# An antibody Fv at the surface of TonB

The target was the energy transducer TonB from Xanthocytophaga flavus.

Target sequence: MPEFPGGVQAMHSFFKKNLQWPSNKTDIGGVVFVNFLIKPDGSIVEPGIAKGLTPDFDAEAIRVIKLMPNWIYPENPDETQLQGMRCSLPIRFSQK

Starting Fv, numbered sequentially along each chain: VH: EVQLQQSGAELVKPGASVKLSCTASGFNLINFQMHWVKQRPEKGLEWIGRIYYENGKAKYDPKFQDKATITADTSSNTAYLQLSSLTSEDTAVYYCAGYFIGGLAYWGQGTTLTVSS VL: DIQMTQSPASLSASVGETVTITCRASGNIKSTLAWYQQKQGKSPQLLVYNANYLADGVPSRFSGSGSGTQYSLKINSLQPEDFGSYYCQHSYVLPFTFGGGTKLEIK

All structures and effects on binding were computed, not measured, and reflect how a structure prediction model judged the interface.

## The light-chain loops, from target Q9 to R92

The first candidate carried light Y53D, replacing a CDR-L2 tyrosine that rested against target H12, a helix residue. It ranked lower than the starting design, which remained the running best. No reliable pose emerged, so the reason was uncertain, although a short aspartate offers much less packing surface than an aromatic ring.

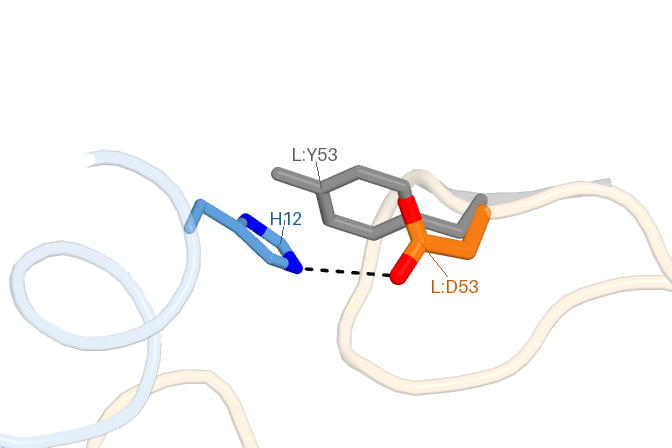
Light Y53D beside target H12, with the old side chain in gray, the new one in orange and the target in blue. Each close-up shows one of several predicted models, with close polar atoms joined by dashes; the text follows the consensus of the predictions, so the two can differ.

Light S31G removed a CDR-L1 serine that hydrogen-bonded to target Q9. Predicted affinity fell sharply, and the model could not place the Fv with confidence. Glycine lacks the hydroxyl and loosens the backbone, which the starting interface may have been unable to absorb.

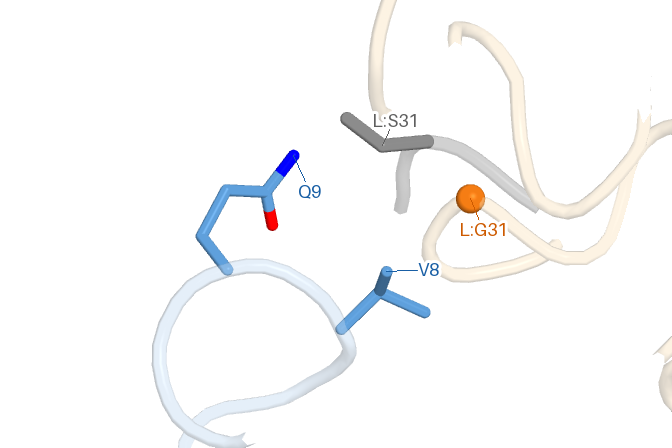
Light S31G with target V8 and Q9.

Light A55Q/D56W changed neighbors in CDR-L2. The alanine had only grazed target R92, while the aspartate formed a salt bridge with it and lay against target V31. The pair underperformed in silico and gave no dependable pose. Losing the negative charge opposite the arginine was a plausible cause, but the glutamine could also have contributed.

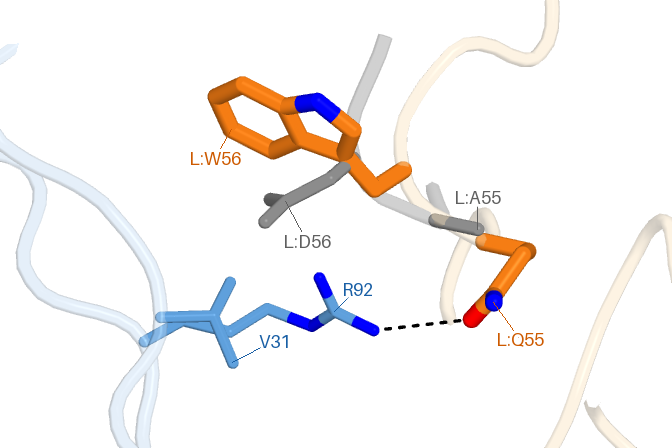
Light A55Q/D56W near target V31 and R92.

Heavy Y52G came with light D56A, removing both a CDR-H2 ring that leaned on target M85 and the carboxylate paired with target R92. By the model, this candidate was far less likely to bind. Its placement was unresolved, and either the lost packing or the lost charge pair might have been responsible.

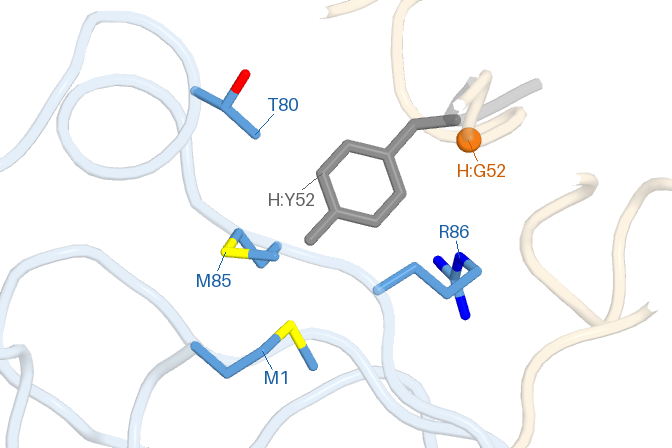
Heavy Y52G among target M1, T80, M85 and R86.

Heavy Y106S, at a CDR-H3 tyrosine that brushed target F33 and K51, was combined with light D56P, again at the partner of target R92. The candidate ranked far lower, without a trustworthy pose. Proline removes the charge and constrains the backbone, either of which could have hurt. Every candidate lacking light D56 had now underperformed, though each also carried another replacement.

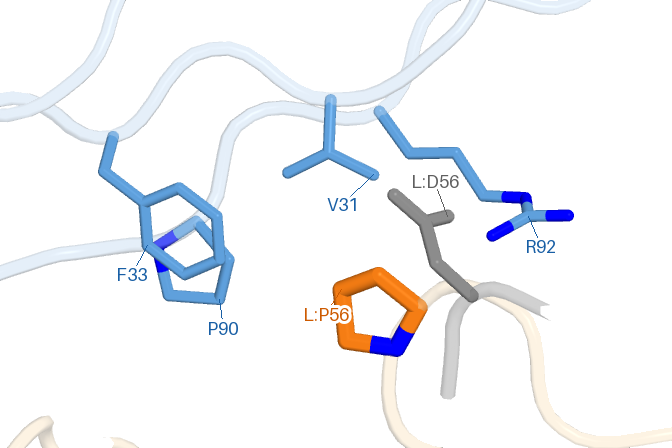
Light D56P with target V31, F33, P90 and R92.

## CDR-H3 on the strands and the light chain near the N-terminus

Heavy F100I was paired with light Y53D. The CDR-H3 phenylalanine had packed against target F33 and S88, and the light-chain tyrosine against target H12. Together the replacements outperformed the starting design in silico, and this became the running best.

Heavy I100 now sat against target F33 and P90, while light D53 both touched target H12 and hydrogen-bonded to it. Heavy Y99 reached target M1, heavy I101 packed against target S88, and light S31 met target V8. Light N50 lost its hydrogen bond to target H12, and heavy V2 left target K51. Since light Y53D alone had ranked lower, the isoleucine made the difference in this pairing, perhaps because a compact, branched side chain fitted better beside target F33 and P90.

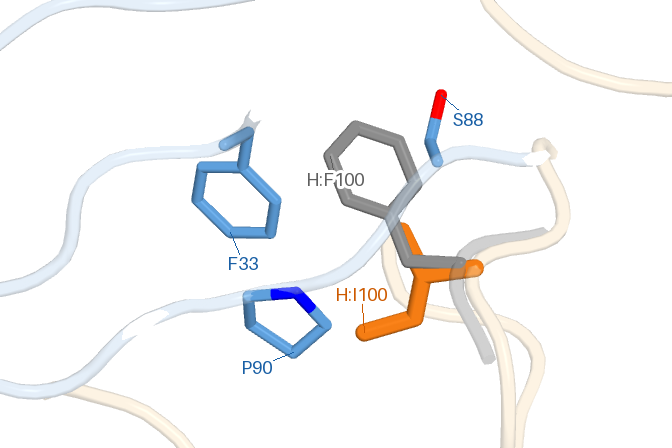
Heavy F100I with target F33, S88 and P90.

Light K30F put an aromatic ring in place of the CDR-L1 lysine that formed a salt bridge with target E3. There was a large fall in predicted affinity. The model settled on no clear pose, but the likely cost was the charge pair, which phenylalanine cannot supply.

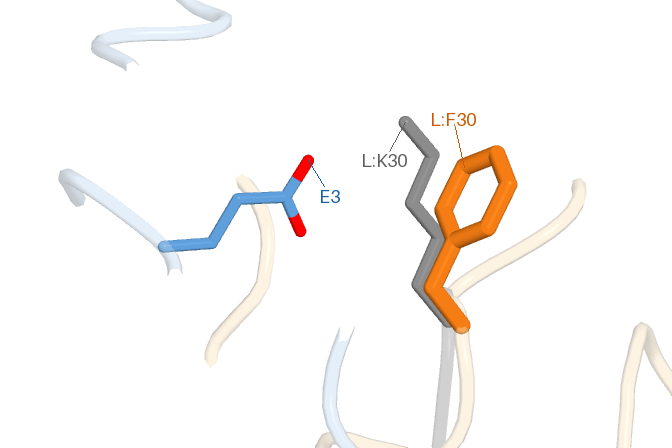
Light K30F opposite target E3.

Heavy I100F restored the original ring where isoleucine had touched target F33 and P90, and light K30I accompanied it at the lysine paired with target E3. This candidate underperformed the running best by a wide margin and could not be placed reliably. That agreed with a need for the lysine, although undoing the CDR-H3 replacement could also have explained the drop.

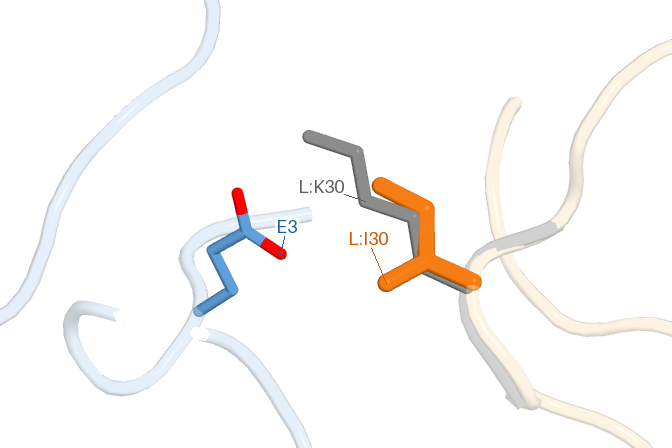
Light K30I near target E3, with the variant laid onto the earlier design's pose.

Heavy N55G and light S31I changed a CDR-H2 asparagine at the fringe of target E79, T80 and Q83, and the serine lying against target V8. The model judged binding much less likely and offered no firm pose. Isoleucine may have crowded the target helix, or glycine may have loosened CDR-H2; the effects could not be separated.

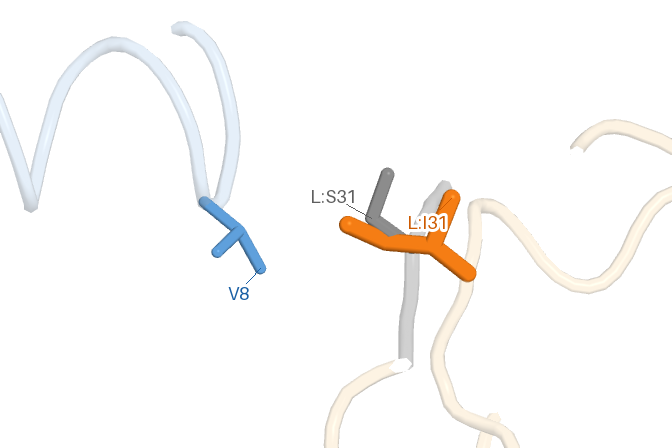
Light S31I beside target V8.

## CDR-H1, CDR-L1 and the edge of CDR-H2

Heavy F27I shortened a CDR-H1 side chain that touched target A50 and K51. Predicted affinity was essentially unchanged, and the replacement was not kept. The isoleucine retained target A50, while heavy V2 took up the contact with target K51. Heavy Q33 gained a hydrogen bond to the target R86 backbone and heavy I100 met target S88, but heavy K59 left target D78. These exchanges apparently balanced out.

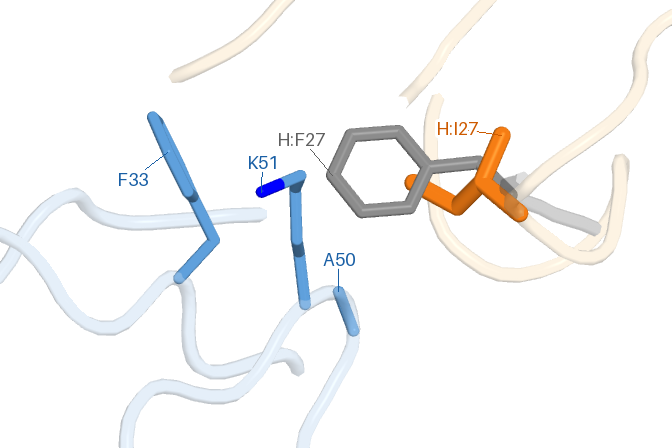
Heavy F27I with target F33, A50 and K51.

Light T32Y enlarged a CDR-L1 threonine that had no consistent contact with the target. The candidate ranked higher and became the running best. The tyrosine hydrogen-bonded to target E3 and packed against target V8, so its length probably let it span a gap that threonine could not. Across the interface, heavy F32 gained packing with target F33 and A50, and heavy V2 with target K51, while heavy K59 lost its contact with target D78.

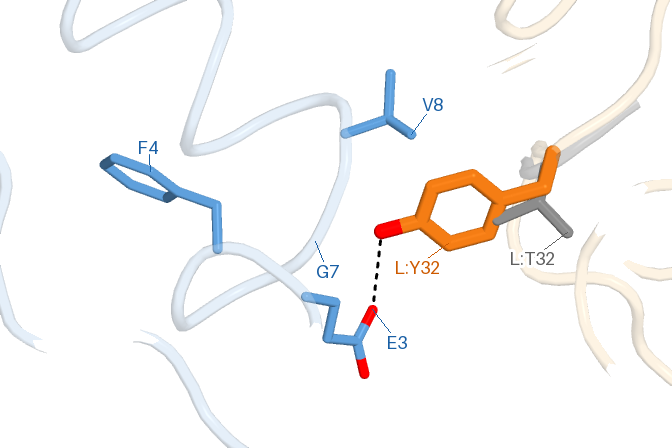
Light T32Y among target E3, F4, G7 and V8.

Heavy E54Q was tried with light S31H. The CDR-H2 glutamate had held target R86 through a salt bridge, packing and a hydrogen bond to its backbone, and the serine had touched target V8. Predicted affinity dropped steeply. Heavy Q54 merely skimmed target L37, whereas light H31 lay against target V8 and Q9. Heavy N55 gained a hydrogen bond to target Q83, but heavy N31, Q33 and K57 lost contacts with target A50, R86 and T80, respectively. The pattern suggested that neutralizing the glutamate had loosened this side of the interface, though the histidine could not be ruled out.

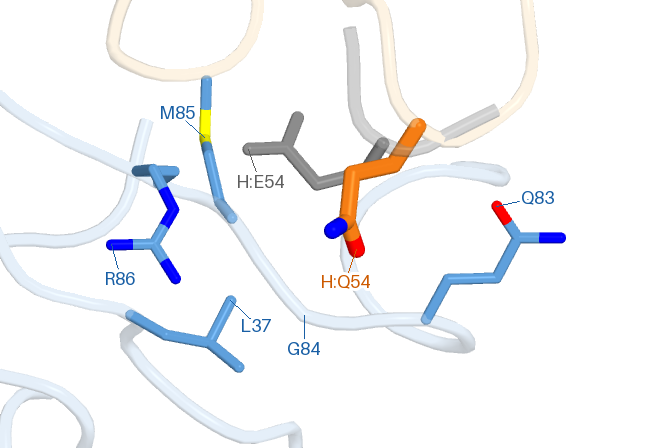
Heavy E54Q with target L37, Q83, G84, M85 and R86.

Heavy N31Y was combined with light S31G. The CDR-H1 asparagine had touched target A50 and used its backbone to hydrogen-bond to target N35 and S88, while the serine had rested on target V8. By the model, this candidate was more likely to bind, and both replacements were carried forward.

Heavy Y31 packed against target N35 and A50 and kept the backbone bond to target S88. Light G31 scarcely reached target V8, but neighboring light K30 now made a backbone-to-backbone hydrogen bond with that valine. Light Y32 switched its hydrogen bond from target E3 to the target F4 backbone, light Y92 bonded to target E3, and heavy Y106 left target F33. Glycine had been very costly in the starting design; here, with light Y32 present, it may have let the loop approach more closely. Neither replacement could be credited separately.

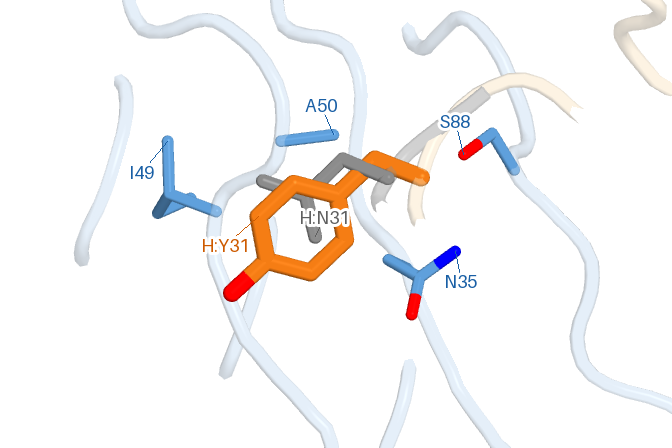
Heavy N31Y with target N35, I49, A50 and S88.

## CDR-L2, CDR-H2 and the CDR-H3 tip

Light N52H altered a CDR-L2 asparagine that only just reached target H12. It ranked lower than the running best. The new histidine found no lasting contact, and packing was lost between light D53 and target H12 and between light V93 and target E75. The bulkier ring may have disturbed its neighbor, but the contacts did not explain the more distant loss.

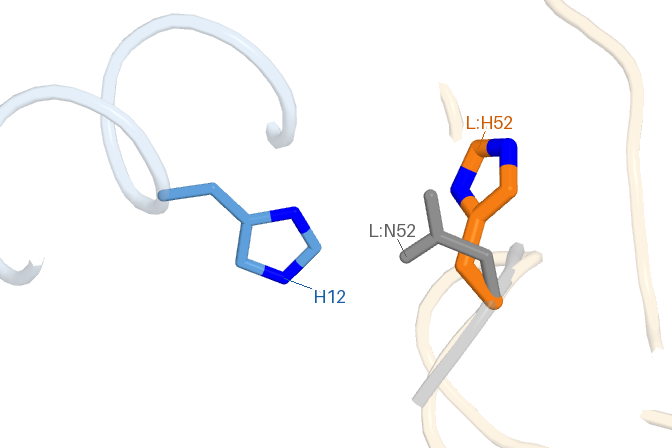
Light N52H near target H12.

Heavy Y52N exchanged the CDR-H2 ring lying against target T80 and M85 for a small amide. Predicted affinity rose, making this the running best. The asparagine still touched target M85 and added hydrogen bonds to the backbone of target T80 and G84. Nearby, heavy R50 bonded to target T80, and heavy E54 gained packing with target L37 and a salt bridge with target R86. Some packing was given up, of heavy F32 with target F33 and heavy I101 with target S88. A short polar side chain probably suited the exposed backbone of this target loop better than a ring did.

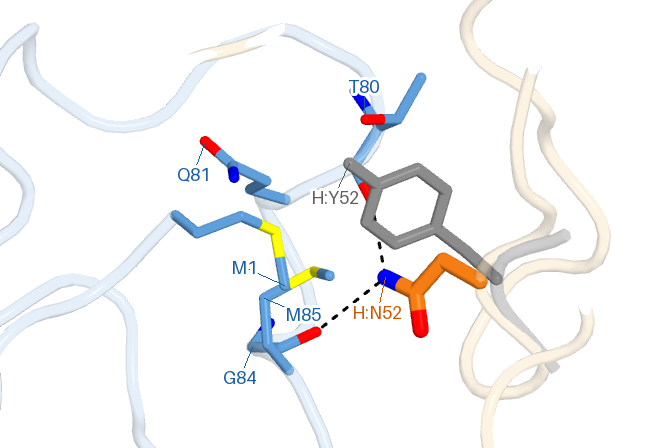
Heavy Y52N among target M1, T80, Q81, G84 and M85.

Light Y49K/L54F changed a framework tyrosine resting on target P90 and a CDR-L2 leucine whose backbone hydrogen-bonded to target R92. In silico, the pair underperformed heavily. Both contacts survived with the new residues, but light D53 lost its hydrogen bond to target H12. Lysine may have been a poorer partner for proline than an aromatic ring, although the contacts did not fully account for so large a fall.

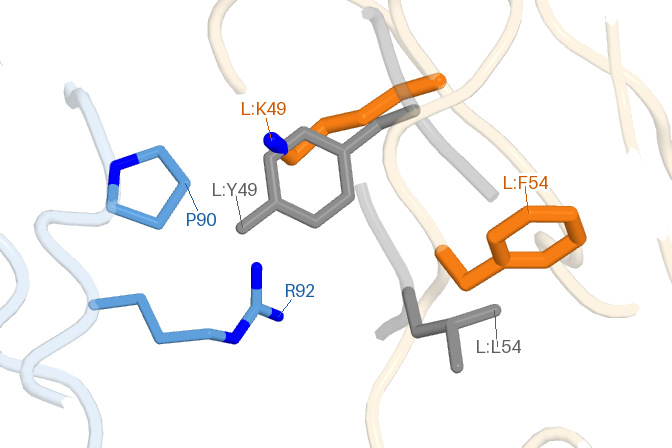
Light Y49K/L54F with target P90 and R92.

Heavy I101M came with light N50Q. The CDR-H3 isoleucine had nestled among target W71, C87 and L89, its backbone bonded to that of target S88, and the CDR-L2 asparagine had touched target V8. The candidate ranked lower. Methionine kept the same contacts, and glutamine added a hydrogen bond to target H12 while still touching target V8. However, heavy N55 lost its bond to target Q83, and light Y32 left target G7. Longer, more flexible side chains may have shifted the fit, but neither could be singled out.

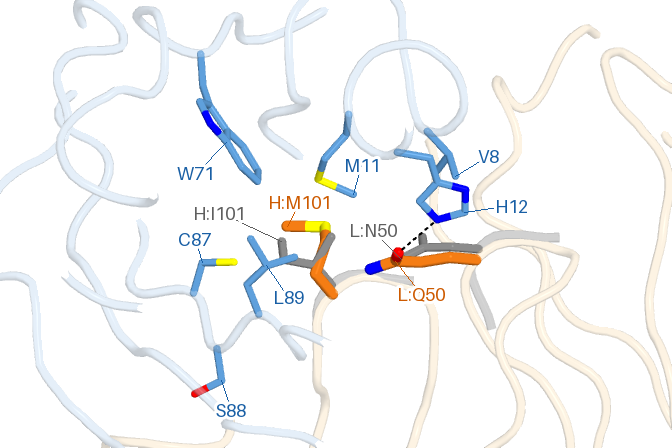
Heavy I101M and light N50Q with target V8, M11, H12, W71, C87, S88 and L89.

## The interface as a whole

The best design overall carried heavy N31Y/Y52N/F100I and light S31G/T32Y/Y53D. It ranked far higher than the starting design, and its interface was predicted with confidence.

Final Fv: VH: EVQLQQSGAELVKPGASVKLSCTASGFNLIYFQMHWVKQRPEKGLEWIGRINYENGKAKYDPKFQDKATITADTSSNTAYLQLSSLTSEDTAVYYCAGYIIGGLAYWGQGTTLTVSS VL: DIQMTQSPASLSASVGETVTITCRASGNIKGYLAWYQQKQGKSPQLLVYNANDLADGVPSRFSGSGSGTQYSLKINSLQPEDFGSYYCQHSYVLPFTFGGGTKLEIK

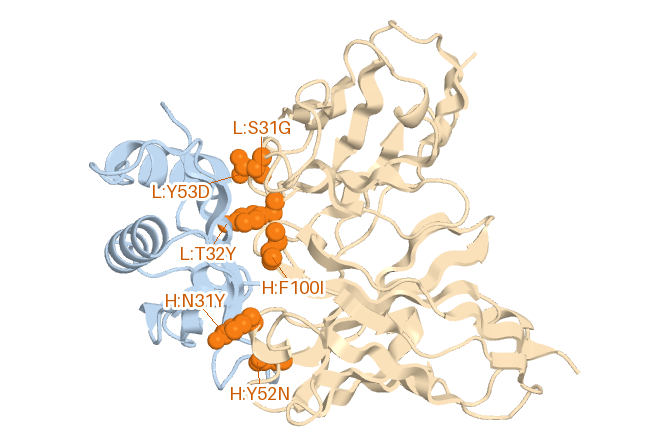
The whole final complex, with the target in pale blue, the binder in pale orange and the side chains that differ from the start as orange spheres.

On the target's strands, the predictions favored branched hydrophobic residues in CDR-H3: heavy I100 against target F33 and P90, and heavy I101 among target W71, C87 and L89. Aromatic rings flanked them in the best design, with heavy Y31 on target N35 and A50 and light Y49 on target P90.

Along the loop around target T80 and G84, the model preferred a small hydrogen-bonding residue, heavy N52. Near the target's N-terminus it preferred the reach of light Y32. Light G31 and D53 were favored only in combination with other replacements, and each lowered predicted affinity when placed alone in the starting design.

The predictions also favored keeping complementary charges: light K30 near target E3, light D56 opposite target R92, and heavy E54 opposite target R86, although only the lysine was tested alone. They argued against removing those charges, against histidine at light position 52 and, more tentatively, against bulky side chains at light position 31.